# Side-chain swaps in a minibinder against a DUF4240 protein

The target is a DUF4240 domain-containing protein from Streptomycetaceae. Its site combines helices and loops, with arginines and acidic residues set among nonpolar side chains.

Target sequence: MDTDTFWRLLADARAQAYDEEQQAENLTGLLAALAPEEIIAFERLYSGHHDRAYTWRLWAAGYVINGGCSDDGFDYFRDWLIARGRACYEQALADPDGLADMFWADGELAEAESVGYAAYHAYERVTGAELPYPEVAAGAARTAPAGEPWEEEDLADLLPKLSARFG

Starting minibinder, 83 residues: GILVKIKEGKENTPLEPLDDEKVEEIIKKYKGSKILKVLESDYDYTIFFEHEGEQYEILIFFKEEEKEKAEKYVEKFKEKITQ

The binder lays its strands and loops against the target's N-terminal region up to Tyr18, the helical stretch from Arg84 to Gln91, and the segment from Asp101 to Glu108. Every structure and outcome here comes from computation, not measurement. Each variant is compared with the current lead, initially the starting design.

## 1. L3I

Would L3I help or hurt the predicted interaction with the target?

Neither, really. Binder position 3, on the first strand, makes no lasting target contact as leucine or isoleucine. Contacts shift elsewhere, with binder Tyr43 reaching target Asp4, for example, but there is no net benefit. The starting design remains the lead.

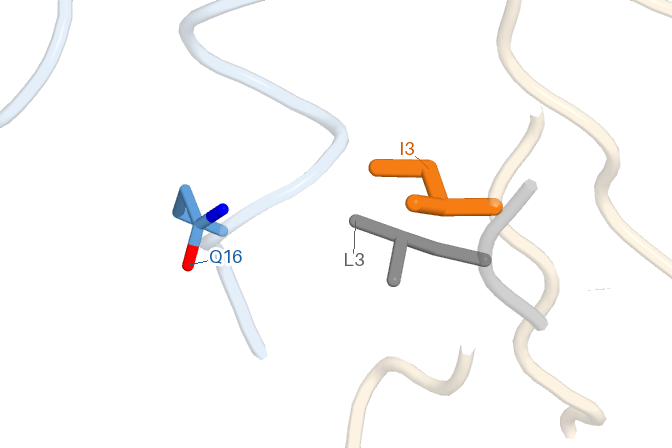
L3I is shown near target Gln16, with the old side chain gray, the new one orange and the target blue. Here and below, any dashes link polar atoms that lie close in one sampled model; the text follows the consensus of the predictions, so the two can differ.

## 2. K37M/T46S

Is K37M/T46S predicted to give the target a stronger partner than the current lead?

Yes, a stronger partner in the model. On the second strand, binder Lys37 hydrogen-bonds to target Gln91 and rests against Asp101 and Met102. Methionine gives up the bond but keeps the packing, and may suit the nonpolar Met102. Binder position 46, on the third strand, only grazes target Arg14 before and after. Neither swap can be credited alone, and both are carried forward.

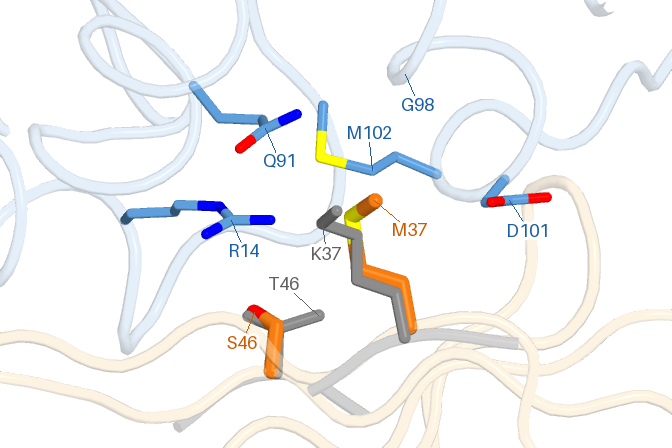
K37M/T46S is shown with target Arg14, Gln91, Asp101 and Met102.

## 3. E57R/F61M

For predicted binding, is E57R/F61M an upgrade or a downgrade?

A large downgrade. On the lead's fourth strand, Glu57 forms salt bridges with target Arg14 and Arg84, while binder Phe61 leans on target Ala15. The variant cannot be placed reliably on the target. An arginine facing other arginines plausibly turns attraction into repulsion, though losing the aromatic ring may also matter. Both swaps are dropped.

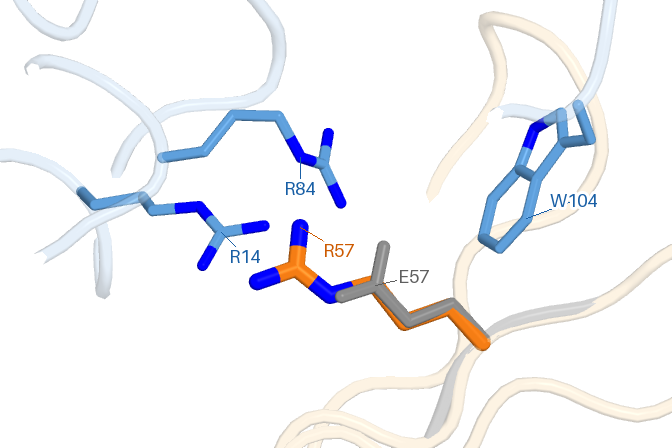
E57R is overlaid on the earlier design's pose, beside target Arg14, Arg84 and Trp104.

## 4. N12V

Would N12V help or hurt the modelled interaction?

It helps. Binder Asn12, in a loop, lies against target Tyr18 and hydrogen-bonds to its backbone, whereas valine only brushes it. Elsewhere, the backbone of binder Asp42 gains a hydrogen bond to target Arg8, and binder Tyr43 and Gln55 meet target Arg86 and Phe103, respectively. Releasing the loop's bond may let the binder settle better overall. Val12 joins the lead.

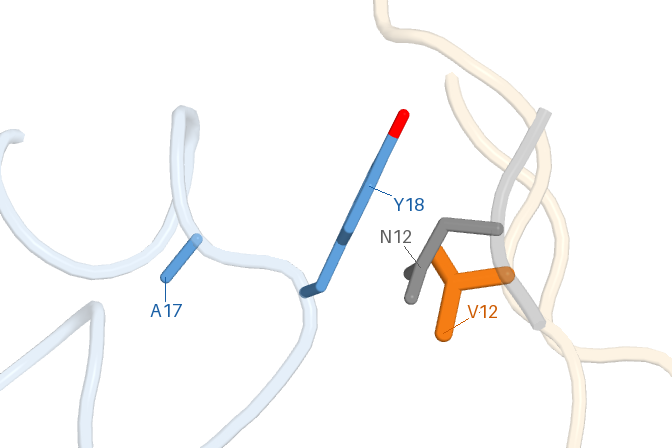
N12V is shown beside target Ala17 and Tyr18.

## 5. L36E

Does L36E give the target a stronger predicted partner?

No, an equivalent one. Binder Leu36, on the second strand, sits against target Asp101, and glutamate puts a like charge near that acid. Meanwhile, binder Lys7 no longer lies close to the similarly positive target Arg84, which might offset the cost. The lead keeps Leu36.

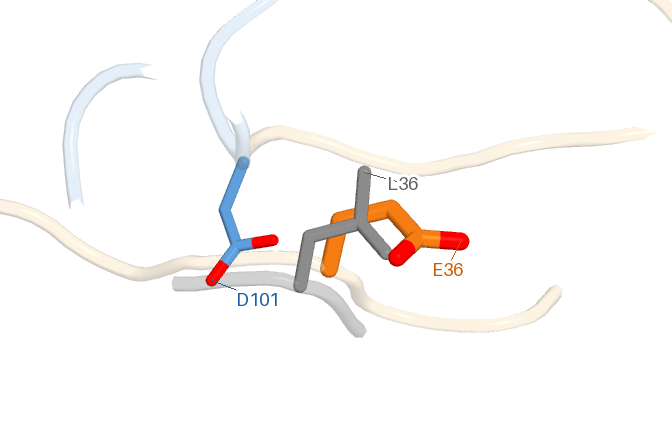
L36E is shown beside target Asp101.

## 6. V12H

For computed binding, is V12H an upgrade or a downgrade?

A downgrade. Histidine in this binder loop restores what asparagine had: packing against target Tyr18 and a hydrogen bond to its backbone. Both polar residues trail valine, suggesting that the bond does not repay the cost of shedding water or holding the loop in place. Val12 stays.

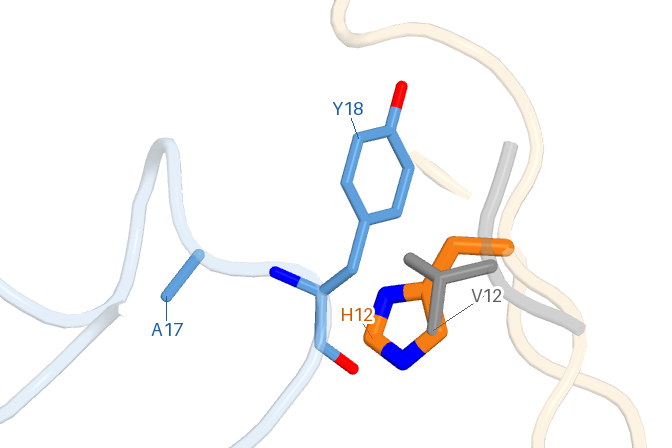
V12H is shown beside target Ala17 and Tyr18.

## 7. L15H

Is L15H expected to help or hurt the interaction?

Neither, really. Binder Leu15, in a loop, touches target Ala15, while histidine rests on neighboring Gln16. Binder Leu39 also loses contact with target Met102. The loop appears to trade one modest contact for another, and the lead is unchanged.

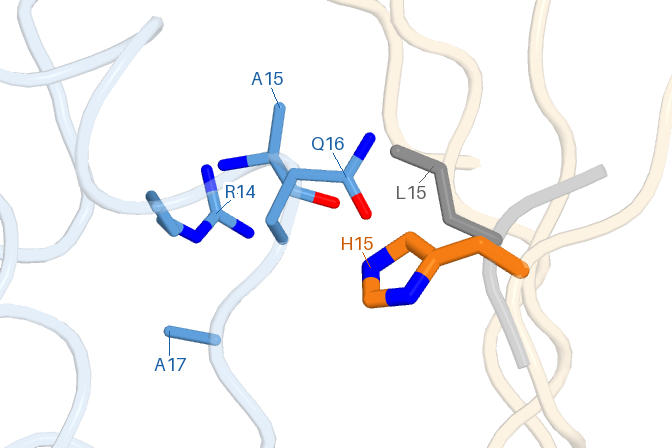
L15H is shown with target Arg14 through Ala17.

## 8. K5W/E57F

Does K5W/E57F make a stronger predicted partner than the current lead?

No, a far weaker one. Binder Lys5, on the first strand, hydrogen-bonds to the backbone of target Arg14, Ala15 and Ala17, and binder Glu57 pairs with target Arg14 and Arg84. The variant has no dependable bound arrangement. Bulky aromatics probably cannot replace these polar links, but the damage cannot be divided between the swaps. Neither is kept.

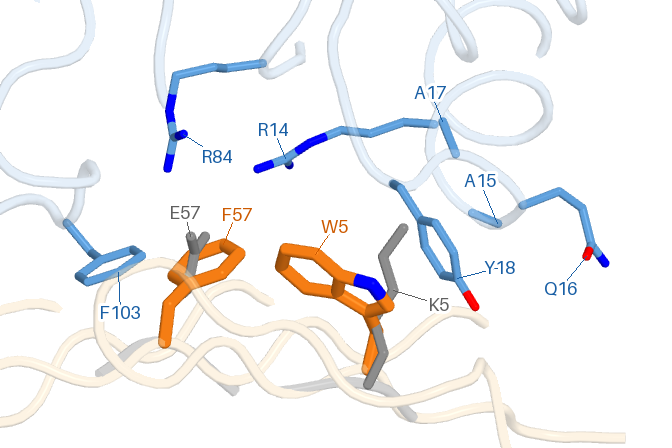
K5W/E57F is overlaid on the earlier design's pose, with target Arg14 through Tyr18, Arg84 and Phe103.

## 9. M37S

Is M37S an upgrade or a downgrade for predicted binding?

Neither; it is a sideways move. Binder Met37 nestles against target Gln91, Asp101 and Met102. Serine retains only Asp101, adding a hydrogen bond to its backbone, and binder Leu39 loses some packing. Methionine's bulk thus seems dispensable, so the gain from K37M/T46S may reflect removing lysine or changing position 46. Met37 stays.

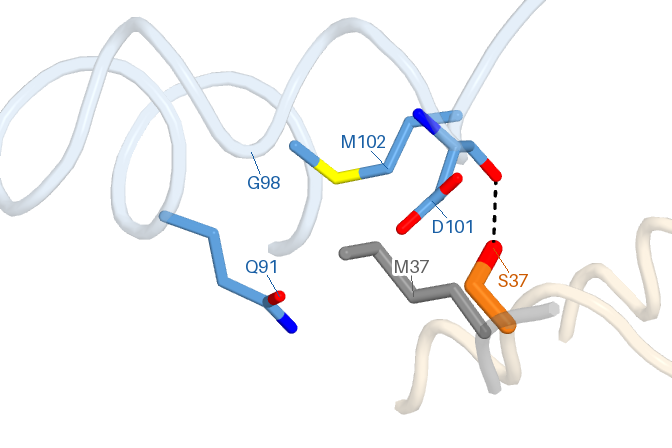
M37S is shown with target Gln91, Gly98, Asp101 and Met102.

## 10. Q55K

Would Q55K help or hurt the computed interaction?

It makes little difference. Binder Gln55, on the fourth strand, contacts target Phe103 and hydrogen-bonds to Arg165. Lysine loses the bond and brings positive charge near that arginine, but its long chain lies against both target residues, which may compensate. The lead retains Gln55.

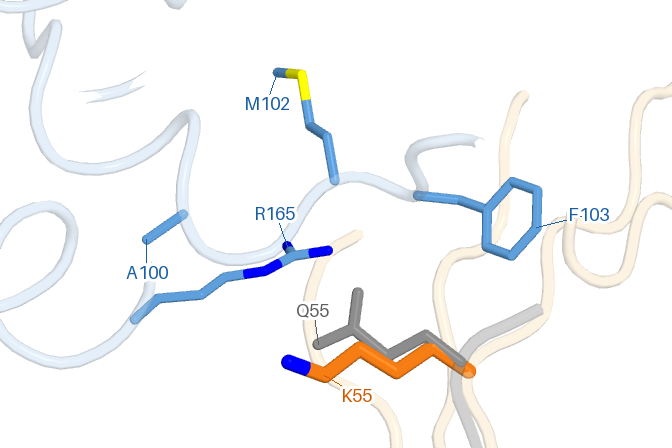
Q55K is shown with target Met102, Phe103 and Arg165.

## 11. K5Y

Is K5Y expected to give the target a stronger partner?

No, the prediction is a weaker one. Binder Lys5 bonds to the backbone of target Arg14, Ala15 and Ala17, while tyrosine merely skims them. Binder Leu15 also slips off target Ala15. Lysine's ammonium group likely suits the carbonyls exposed where this target helix ends, in a way a lone hydroxyl cannot. The swap is dropped.

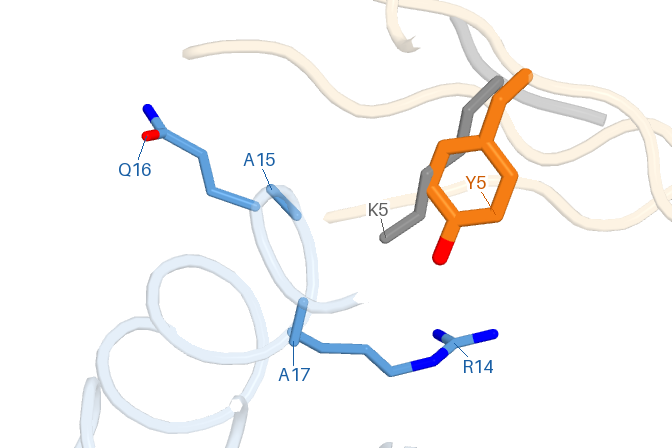
K5Y is shown with target Arg14 through Ala17.

## 12. L15P

For modelled binding, is L15P an upgrade or a downgrade?

An upgrade. Binder Leu15 rests on target Ala15, whereas proline makes only glancing contact with Ala15 and Gln16. Elsewhere, binder Lys7 gains a salt bridge to target Glu108. Proline restricts the backbone as neither leucine nor histidine does, so the benefit may come from loop shape. Pro15 joins the lead.

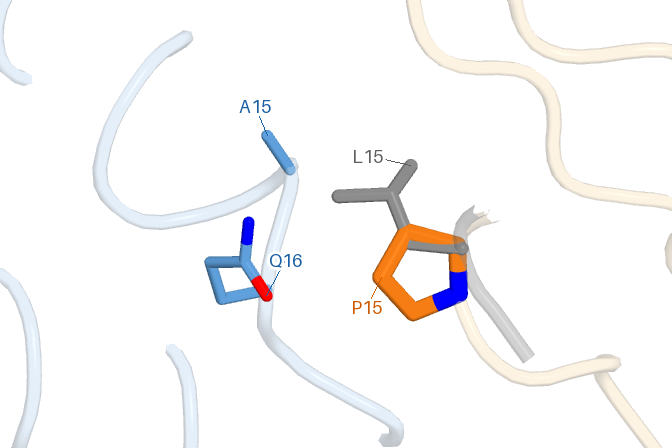
L15P is shown beside target Ala15 and Gln16.

## 13. K5R/S41V

Would K5R/S41V help or hurt the predicted interaction?

It hurts badly. In the lead, Lys5 holds the target backbone at the helix end, and binder Ser41, in a loop, scarcely reaches target Ala87. The variant has no trustworthy placement. Arginine keeps the charge, but its broad, flat tip may not fit where lysine does. Valine could also contribute, and both swaps are discarded.

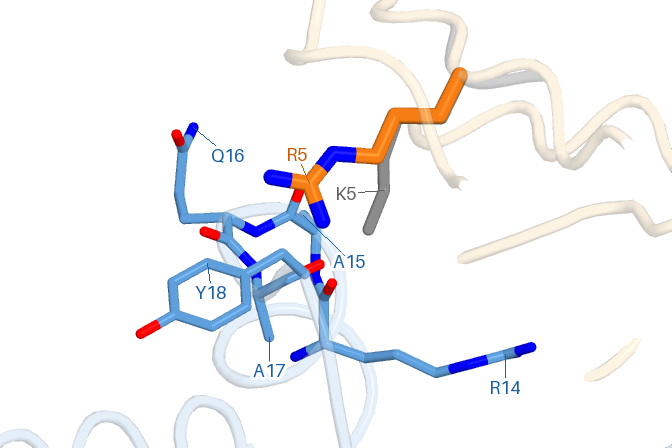
K5R is overlaid on the earlier design's pose, with target Arg14 through Tyr18.

## 14. K5S

Does K5S offer the target a stronger computed partner?

No, a much weaker one. Binder Lys5 reaches the backbone of target Arg14, Ala15 and Ala17, but serine, presumably too short, makes no stable target contact. A new contact between binder Tyr43 and target Ala11 does not make up the loss. Like K5Y, this lone swap isolates the value of Lys5, which stays.

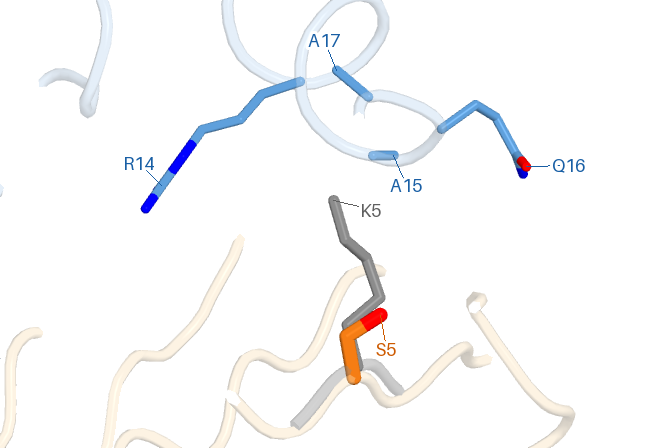
K5S is shown with target Arg14 through Ala17.

## 15. G9I

For predicted binding, is G9I an upgrade or a downgrade?

A large downgrade. Binder Gly9, in a loop, lightly meets target Trp104, Ala105 and Glu108, while isoleucine grazes only Trp104. Binder Lys7 loses its salt bridge to target Glu108, and binder Val12 leaves target Tyr18, although binder Gln55 gains a bond to the backbone of target Asp101. A branched side chain may disrupt a loop shape that glycine permits. Gly9 stays.

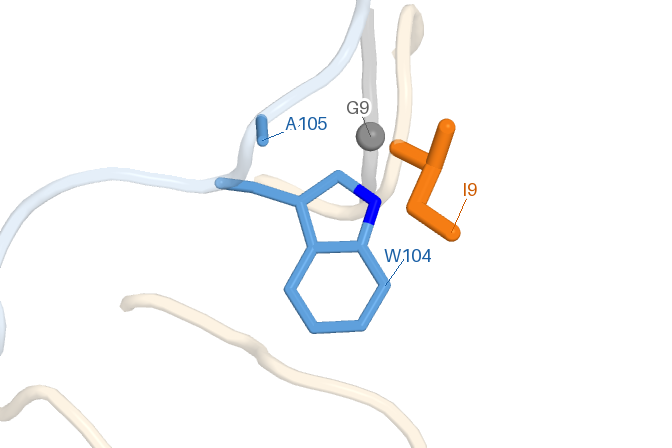
G9I is shown beside target Trp104 and Ala105.

## The final design and what the target wants

The best design is variant 12, which carries N12V/L15P/K37M/T46S. It is predicted to bind far better than the start, with a confidently modelled interface.

Final sequence: GILVKIKEGKEVTPPEPLDDEKVEEIIKKYKGSKILMVLESDYDYSIFFEHEGEQYEILIFFKEEEKEKAEKYVEKFKEKITQ

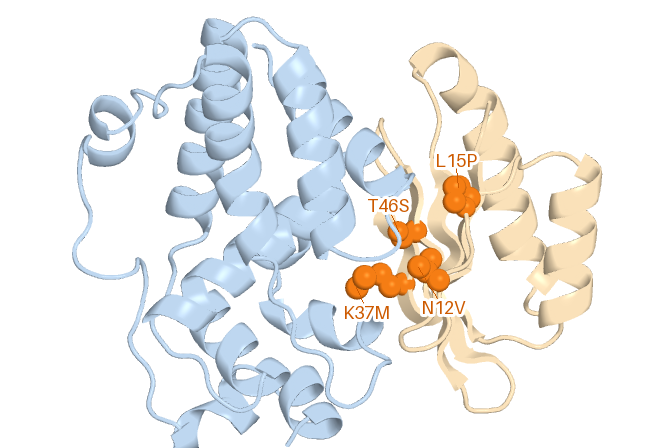
The final complex shows the target in pale blue and the binder in pale orange, with side chains that differ from the start as orange spheres.

The predictions favor lysine at binder position 5, bonding to the backbone of target Arg14, Ala15 and Ala17. They also appear to favor an acid at position 57, facing target Arg14 and Arg84, though that evidence comes only from paired swaps.

Nonpolar and aromatic side chains supply the surrounding packing, although these are not tested singly: binder Leu39 and Phe48 meet target Met102, binder Tyr43 lies against target Trp7 and Arg8, and binder Phe61 covers target Ala11 and Ala15. In the binder loop after the first strand, the predictions favor glycine at 9, valine at 12 and proline at 15. Positions 3, 36, 37 and 55 each tolerate an alternative.

The predictions argue against replacing Lys5, adding bulk at position 9, placing asparagine or histidine at 12 for the sake of a hydrogen bond, and probably putting a positive or aromatic side chain at 57.